Biochemist: A phenylalanine on a helix, beside a stretch of strand, is the landmark of this site on the putative alkaline shock family protein YloU from Anaerolineaceae.

The target sequence is: MDEYADTKGKTTIDPGVLIKIAKLTALSVPGVSKMAPGIHSVDNLVKKNYAQGVRIEVENNTVYADLYLVLKNHVDLFKTGQTVQKKVSRAITEMVGMDVGKINVHIEDIDYSKEETA

The starting nanobody is: QVQLVESGGGLVQAGGSLRLSCAASGLTKRILLMAWFRRAPGKEREFVAAIEWSGGKTLYADSVKGRFTISRDHAKNTVSLQMNSLRPEDTAVYYCAAAVTITNGPDDDADRYNYWGQGTRVTVSA

Backbone model:
Amino acid sequence: MDEYADTKGKTTIDPGVLIKIAKLTALSVPGVSKMAPGIHSVDNLVKKNYAQGVRIEVENNTVYADLYLVLKNHVDLFKTGQTVQKKVSRAITEMVGMDVGKINVHIEDIDYSKEETA
Amino acid sequence: QVQLVESGGGLVQAGGSLRLSCAASGLTKRILLMAWFRRAPGKEREFVAAIEWSGGKTLYADSVKGRFTISRDHAKNTVSLQMNSLRPEDTAVYYCAAAVTITNGPDDDADRYNYWGQGTRVTVSA
């Protein structure tokens, strides 16, 4: 008898919750300017506001995510992207209790605009 | 969007040297890694060398360690591959590749790389 069966609520996680967690966590990382649309997929073009810049797949309580970001100019892109990757992975495991299989961070653009008073 | 153009390929005798160059253009500030791969006749594409764009850390395939040197030049937006002590088995089309994605996968995996050049042919005669 699986003792965890009576906690099956964790297996009904709304994908929108995962998208929101990933988006807000990524935006919290210094050096991230904004989420970018993942324009390499038609699905991303039809998803607005909450799905923009995040693609989630869930398989056997394991989360696979693709994050599409615009980073600020004059930041270490590799370090910033790795920080996003680590924080999103940690947020999913600690806040949602799901395993993380893969987090890919795609740097879609660099924000060169008006950072004079940042 | 990043565009890569290789140059420097050619015919050389075994024991000789060649220097390959790869010029990057477009949104080049996105680049995290640059790499060289090669495809020999009738074989699958294989990893040769990679360099972190910012930090300069390098990785080499065992078959080329000590003979090939990858380097980058931020001012020219180029990555180069100095190939010394060439052998006939180094004969291949050499491809430049760039990564703009952080992933869990290793840097010697072709799927790590988002942009590819057209390739430059290197022929090493016996």

How do they meet?

Structural biologist: Every structure and outcome here is computed, and none is measured. Numbering runs sequentially along each chain, with no antibody scheme, and that phenylalanine is target F78. The binder's CDR3 lies against the helix and makes backbone hydrogen bonds with target V105 and I107 in the strand. CDR1 reaches target L77, I107, E108 and Y112.

Biochemist: Would L32→R make the binder better?

Structural biologist: Probably not; it looks far worse. Binder L32, in CDR1, rests against target L77 and I107, and the mutant has no reliable predicted placement. A charged side chain presumably suits those hydrocarbon neighbours poorly. The starting design remains the current lead.

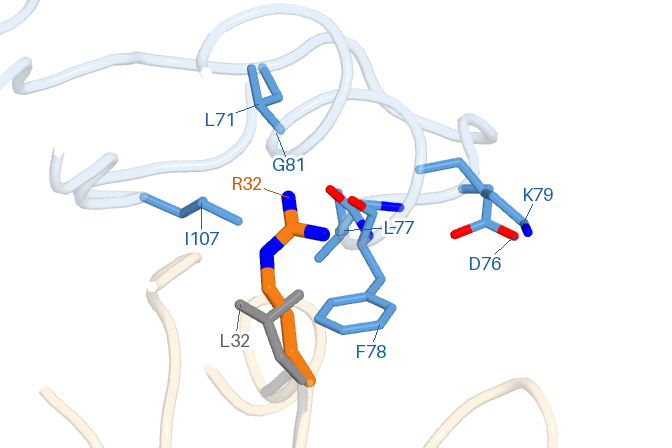
L32→R is overlaid on the earlier pose near target L77, F78 and I107, with the old side chain gray, the new one orange and target residues blue. In every panel, a dashed line is a polar contact in that particular model; the text goes by what most predictions agree on, which may be fewer bonds.

Biochemist: Is E52→V a gain-of-affinity edit?

Structural biologist: No, it sharply reduces predicted affinity, so the glutamate stays. Binder E52, in CDR2, only grazes target F78, and with valine no convincing complex emerges. So faint a contact does not explain so large a loss.

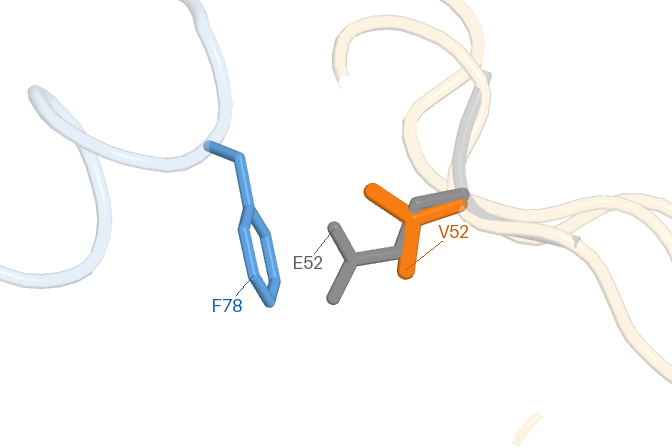
E52→V is overlaid on the earlier pose beside target F78.

Biochemist: What consequence does T101→N + I102→L have for binding?

Structural biologist: Binding is predicted to weaken, and neither edit is kept. In CDR3, T101 touches and hydrogen-bonds to target H106. Binder I102 nestles among target F78, G81, Q82 and V105, pairing its backbone with that of V105. The mutant's position on the target is uncertain. Both edits remove branching at the beta carbon, which favors extended backbones, but their effects cannot be separated here.

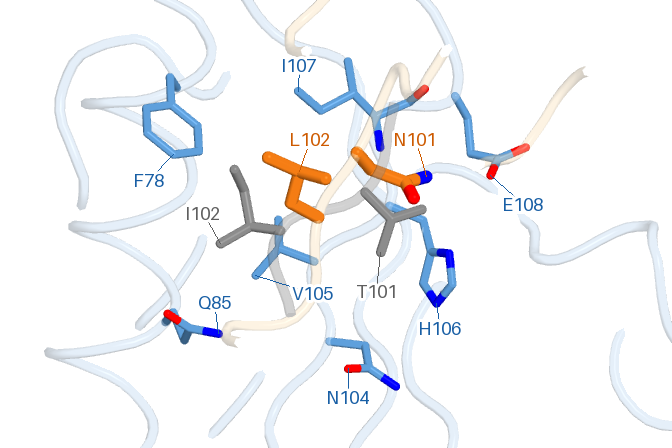
T101→N + I102→L is overlaid on the earlier pose near target F78, V105 and H106.

Biochemist: Does K29→L + I102→Y leave binding unchanged?

Structural biologist: No, modelled binding drops steeply, and the current lead stands. Binder K29, in CDR1, leans on target Y112, while I102 sits between helix and strand. The mutant finds no dependable fit. Tyrosine may be too bulky for that space, though losing the lysine could also matter.

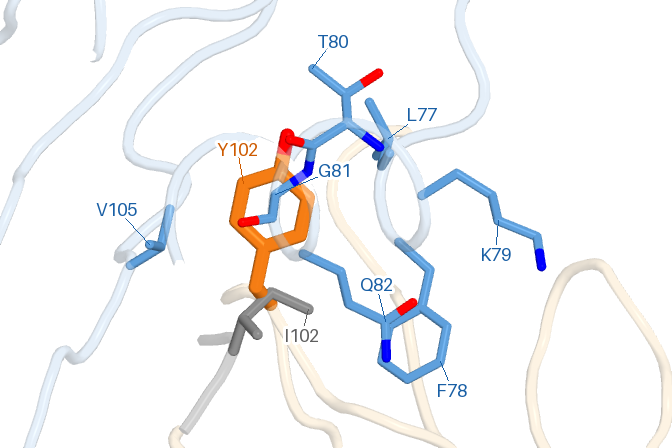
I102→Y is overlaid on the earlier pose among target F78, G81, Q82 and V105.

Biochemist: Briefly: R30→Y and binding?

Structural biologist: It is expected to impair it, so arginine stays. Binder R30, in CDR1, hydrogen-bonds to the backbone of target I107 and lies along E108. The mutant cannot be placed with confidence. Perhaps a broad, rigid ring fits this spot poorly.

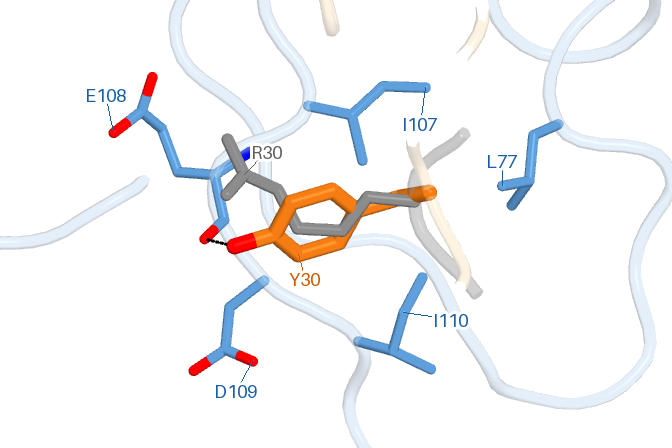
R30→Y is shown with target L77, I107, E108, D109 and I110.

Biochemist: Would the I102→V + P106→T mutant hurt the binder's grip on the target?

Structural biologist: No, the predicted grip improves greatly, and this becomes the current lead. Binder V102 keeps the isoleucine's contacts with target F78, G81, Q82 and V105, including the backbone pairing. Binder position 106, also in CDR3, has no persistent contact as either proline or threonine. The pose shifts, though. The smaller valine may seat better, or removing proline may let the loop relax; neither edit can claim the gain alone.

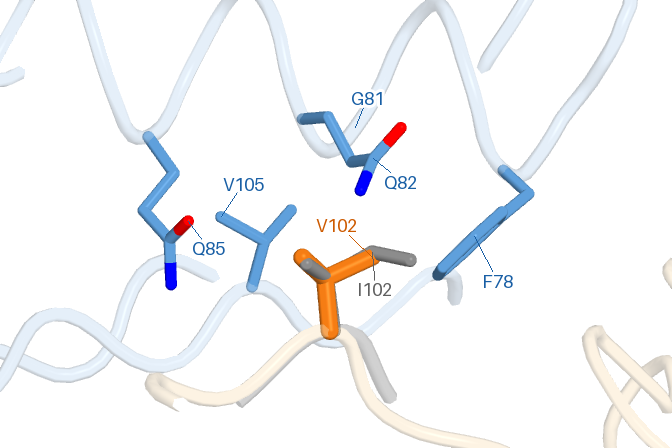
I102→V is shown among target F78, G81, Q82, Q85 and V105.

Biochemist: Would V102→T improve on that?

Structural biologist: Probably not; it looks much worse, so valine is retained. The valine's fit between helix and strand gives way to an ill-defined complex. Threonine has nearly the same shape but swaps a methyl for a hydroxyl, which suggests that this niche needs a nonpolar occupant.

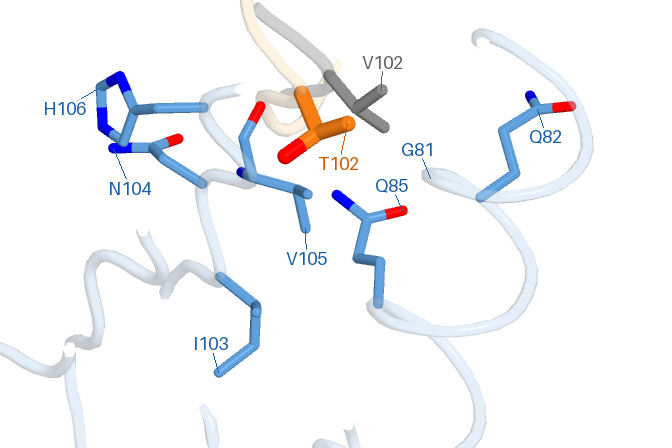
V102→T is overlaid on the earlier pose near target G81, Q82, Q85 and V105.

Biochemist: Does E52→D bring a gain in affinity?

Structural biologist: Yes, computed affinity improves, and the edit joins the current lead. Both the glutamate and the aspartate lie against target F78, close to the like charge of target D76. What is new is a hydrogen bond from binder S54 to the backbone of target L77. The shorter side chain may let CDR2 settle closer, even though the acids remain neighbours.

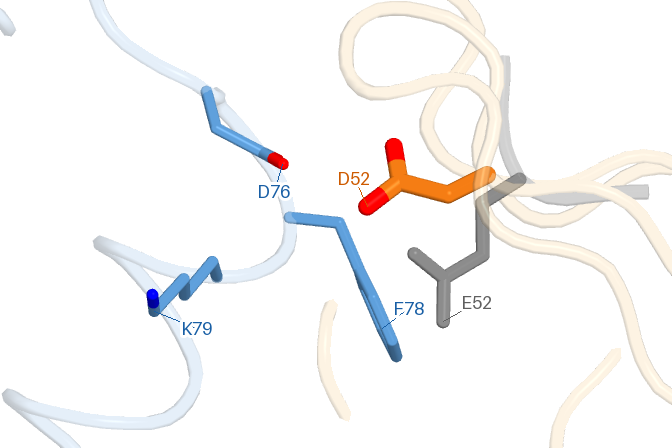
E52→D is shown with target D76, F78 and K79.

Biochemist: What does V102→L do to binding?

Structural biologist: Predicted binding becomes far weaker, and the edit is dropped. Valine touches target F78, G81 and Q82 and pairs with the V105 backbone, whereas leucine yields no trustworthy pose. Being hydrophobic is apparently not enough. Taken with isoleucine, threonine and tyrosine, this points to a small, nonpolar, beta-branched side chain.

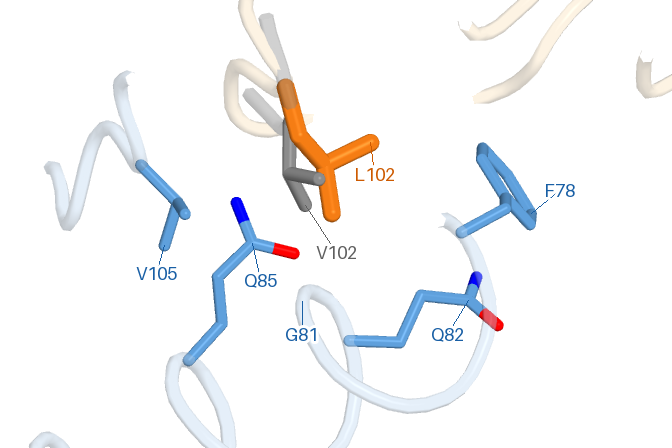
V102→L is shown among target F78, G81, Q82, Q85 and V105.

Biochemist: Does R30→I + R112→Y leave binding as it is?

Structural biologist: No, modelled binding goes up, and both edits enter the current lead. Beforehand, binder R30 touches target L77 and I110 and forms a salt bridge with D109. Isoleucine gives up that bridge and sits against target I107, D109 and I110. In CDR3, binder Y112 meets target F78, as the arginine does. Elsewhere, binder S54 gains packing against target L77 and V102 reaches target Q85, while binder D107 leaves F78. An aliphatic residue among isoleucines and a ring against a ring are both plausible gains, but this mutant does not tell them apart.

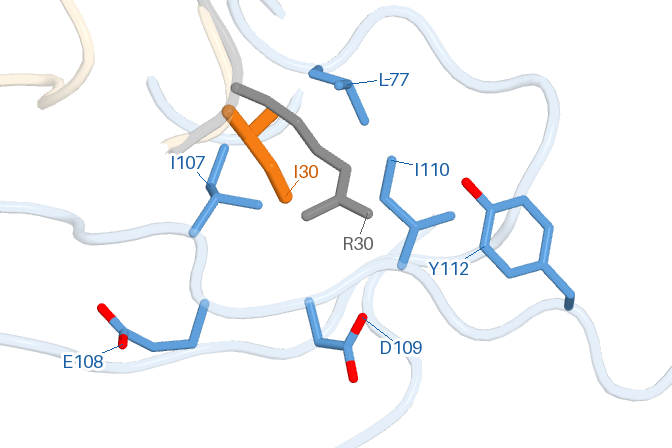
R30→I is shown with target L77, I107, D109 and I110.

Biochemist: In short: T101→S + N104→T and binding?

Structural biologist: The pair impairs it in the prediction and is left behind. Binder T101 touches the target's N104. The binder's own N104, in CDR3, hydrogen-bonds to target Q85 and the backbones of G101 and I103, and rests on K102. The mutant sits differently: S101 hydrogen-bonds to target E108, while T104 meets target G81, Q82 and Q85 and pairs with the V105 backbone. Those are V102's partners in the current lead, so the loop seems to slip along the strand. Either edit could be responsible.

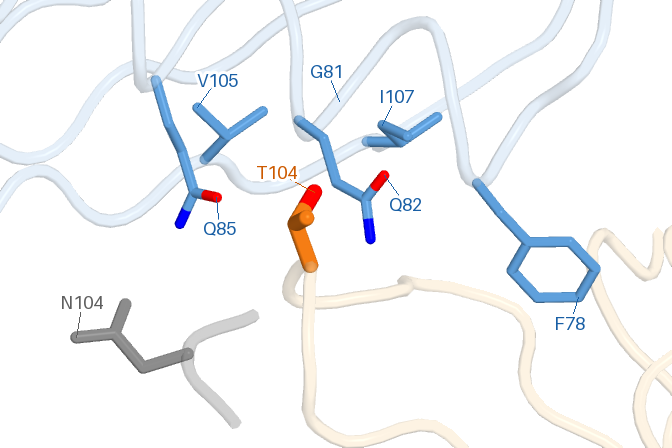
N104→T is shown near target G81, Q82, Q85 and V105, with the old binder overlaid on the new pose.

Biochemist: Would the T103→V mutant loosen the binder's hold?

Structural biologist: No, predicted binding holds about steady, and the current lead keeps threonine. This CDR3 position retains its backbone hydrogen bond to target Q85 but loses the bond to target N104. Meanwhile, binder T101 picks up contact with target H106, and V102 with target V105. That packing may offset the missing hydroxyl.

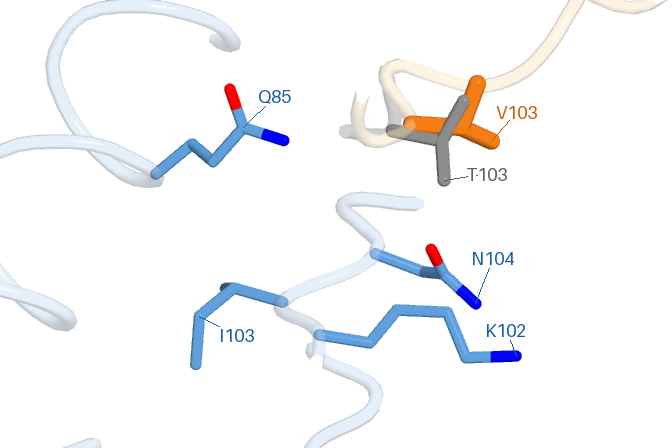
T103→V is shown with target Q85, K102, I103 and N104.

Biochemist: Would Y112→F make a better binder?

Structural biologist: Probably not; it looks essentially unchanged, so tyrosine stays. Either ring lies against target F78, although the mutant loses the backbone hydrogen bond from binder T103 to target Q85. The tyrosine hydroxyl appears dispensable.

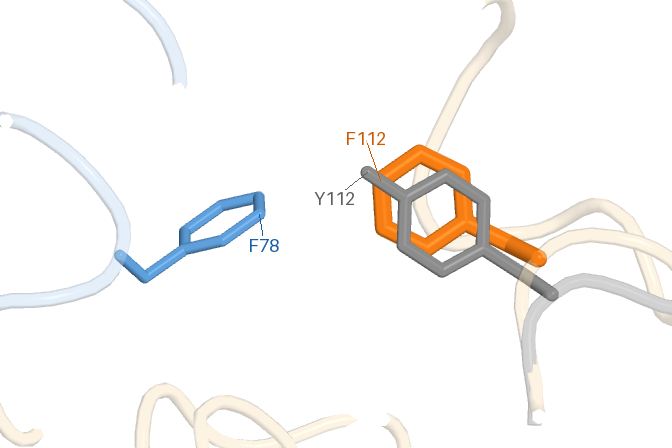
Binder Y112→F is shown beside target F78.

Biochemist: Is A110→G an affinity-raising edit?

Structural biologist: No, computed affinity is about the same, and the edit is not carried forward. Neither alanine nor glycine at this CDR3 position makes lasting contact with the target, which fits a neutral result.

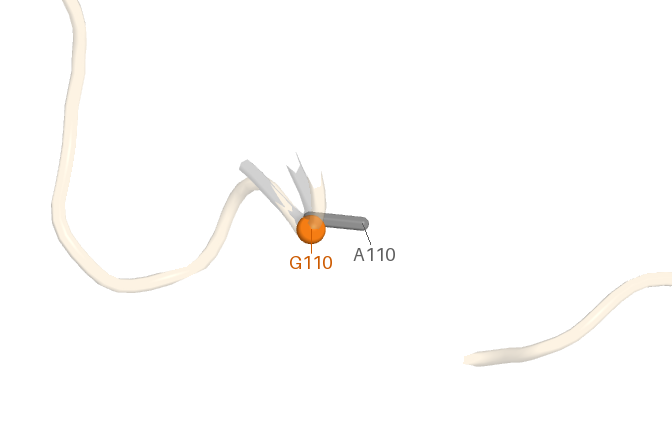
Binder A110→G is shown with no target residue close enough to draw.

Biochemist: What consequence does Y112→H have for binding?

Structural biologist: Binding is expected to become much weaker, so the current lead is unchanged. Histidine still touches target F78, but binder D52 loses its contact with that ring, V102 parts from target Q85, and T103 loses its hydrogen bond to target N104. New contacts from binder T101 to target H106 and from V102 to target V105 do not compensate. Since phenylalanine is tolerated, histidine's smaller, more polar ring is probably a poorer partner for F78.

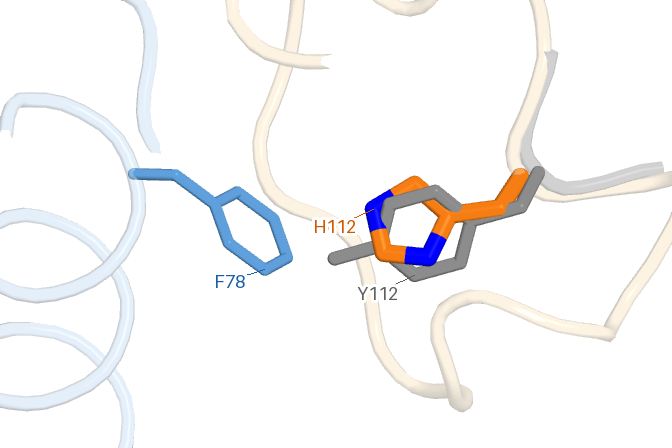
Binder Y112→H is shown beside target F78.

Biochemist: Which design ranks highest overall?

Structural biologist: The one carrying R30→I + E52→D + I102→V + P106→T + R112→Y. It ranks far above the start, and its interface is predicted with confidence.

Its sequence is: QVQLVESGGGLVQAGGSLRLSCAASGLTKIILLMAWFRRAPGKEREFVAAIDWSGGKTLYADSVKGRFTISRDHAKNTVSLQMNSLRPEDTAVYYCAAAVTVTNGTDDDADYYNYWGQGTRVTVSA

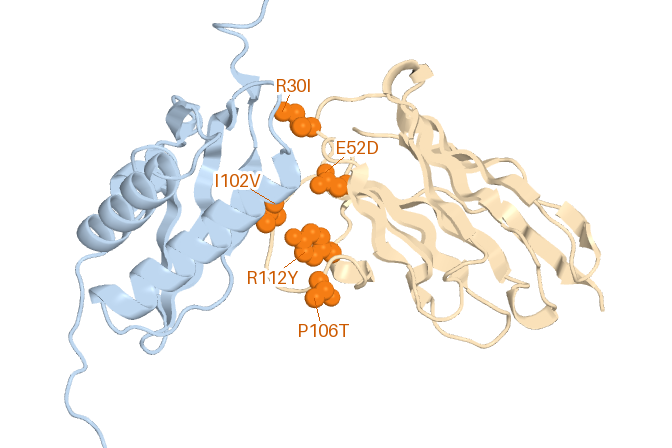
The whole final complex is shown with the target pale blue, the binder pale orange and the side chains that differ from the start as orange spheres.

Biochemist: So what does this target want from a binder?

Structural biologist: The predictions favor a largely hydrophobic cradle for target F78, including binder L32, L33 and a tyrosine or phenylalanine at 112. They favor valine at binder 102, tucked against the helix while its backbone pairs with target V105. At binder 52, aspartate does better than glutamate, with nearby S54 bonding to the backbone of target L77. Isoleucine at binder 30 covers target I107 and I110, and asparagine at binder 104 ties into target Q85 and the nearby backbone, though the evidence for both comes from paired edits, as it does for threonine at 101 and 106. Binder 103 tolerates valine, and 110 tolerates glycine.

On the binder, the predictions argue against arginine at 32, tyrosine at 30, valine at 52, histidine at 112, and polar or bulkier replacements for the valine at 102.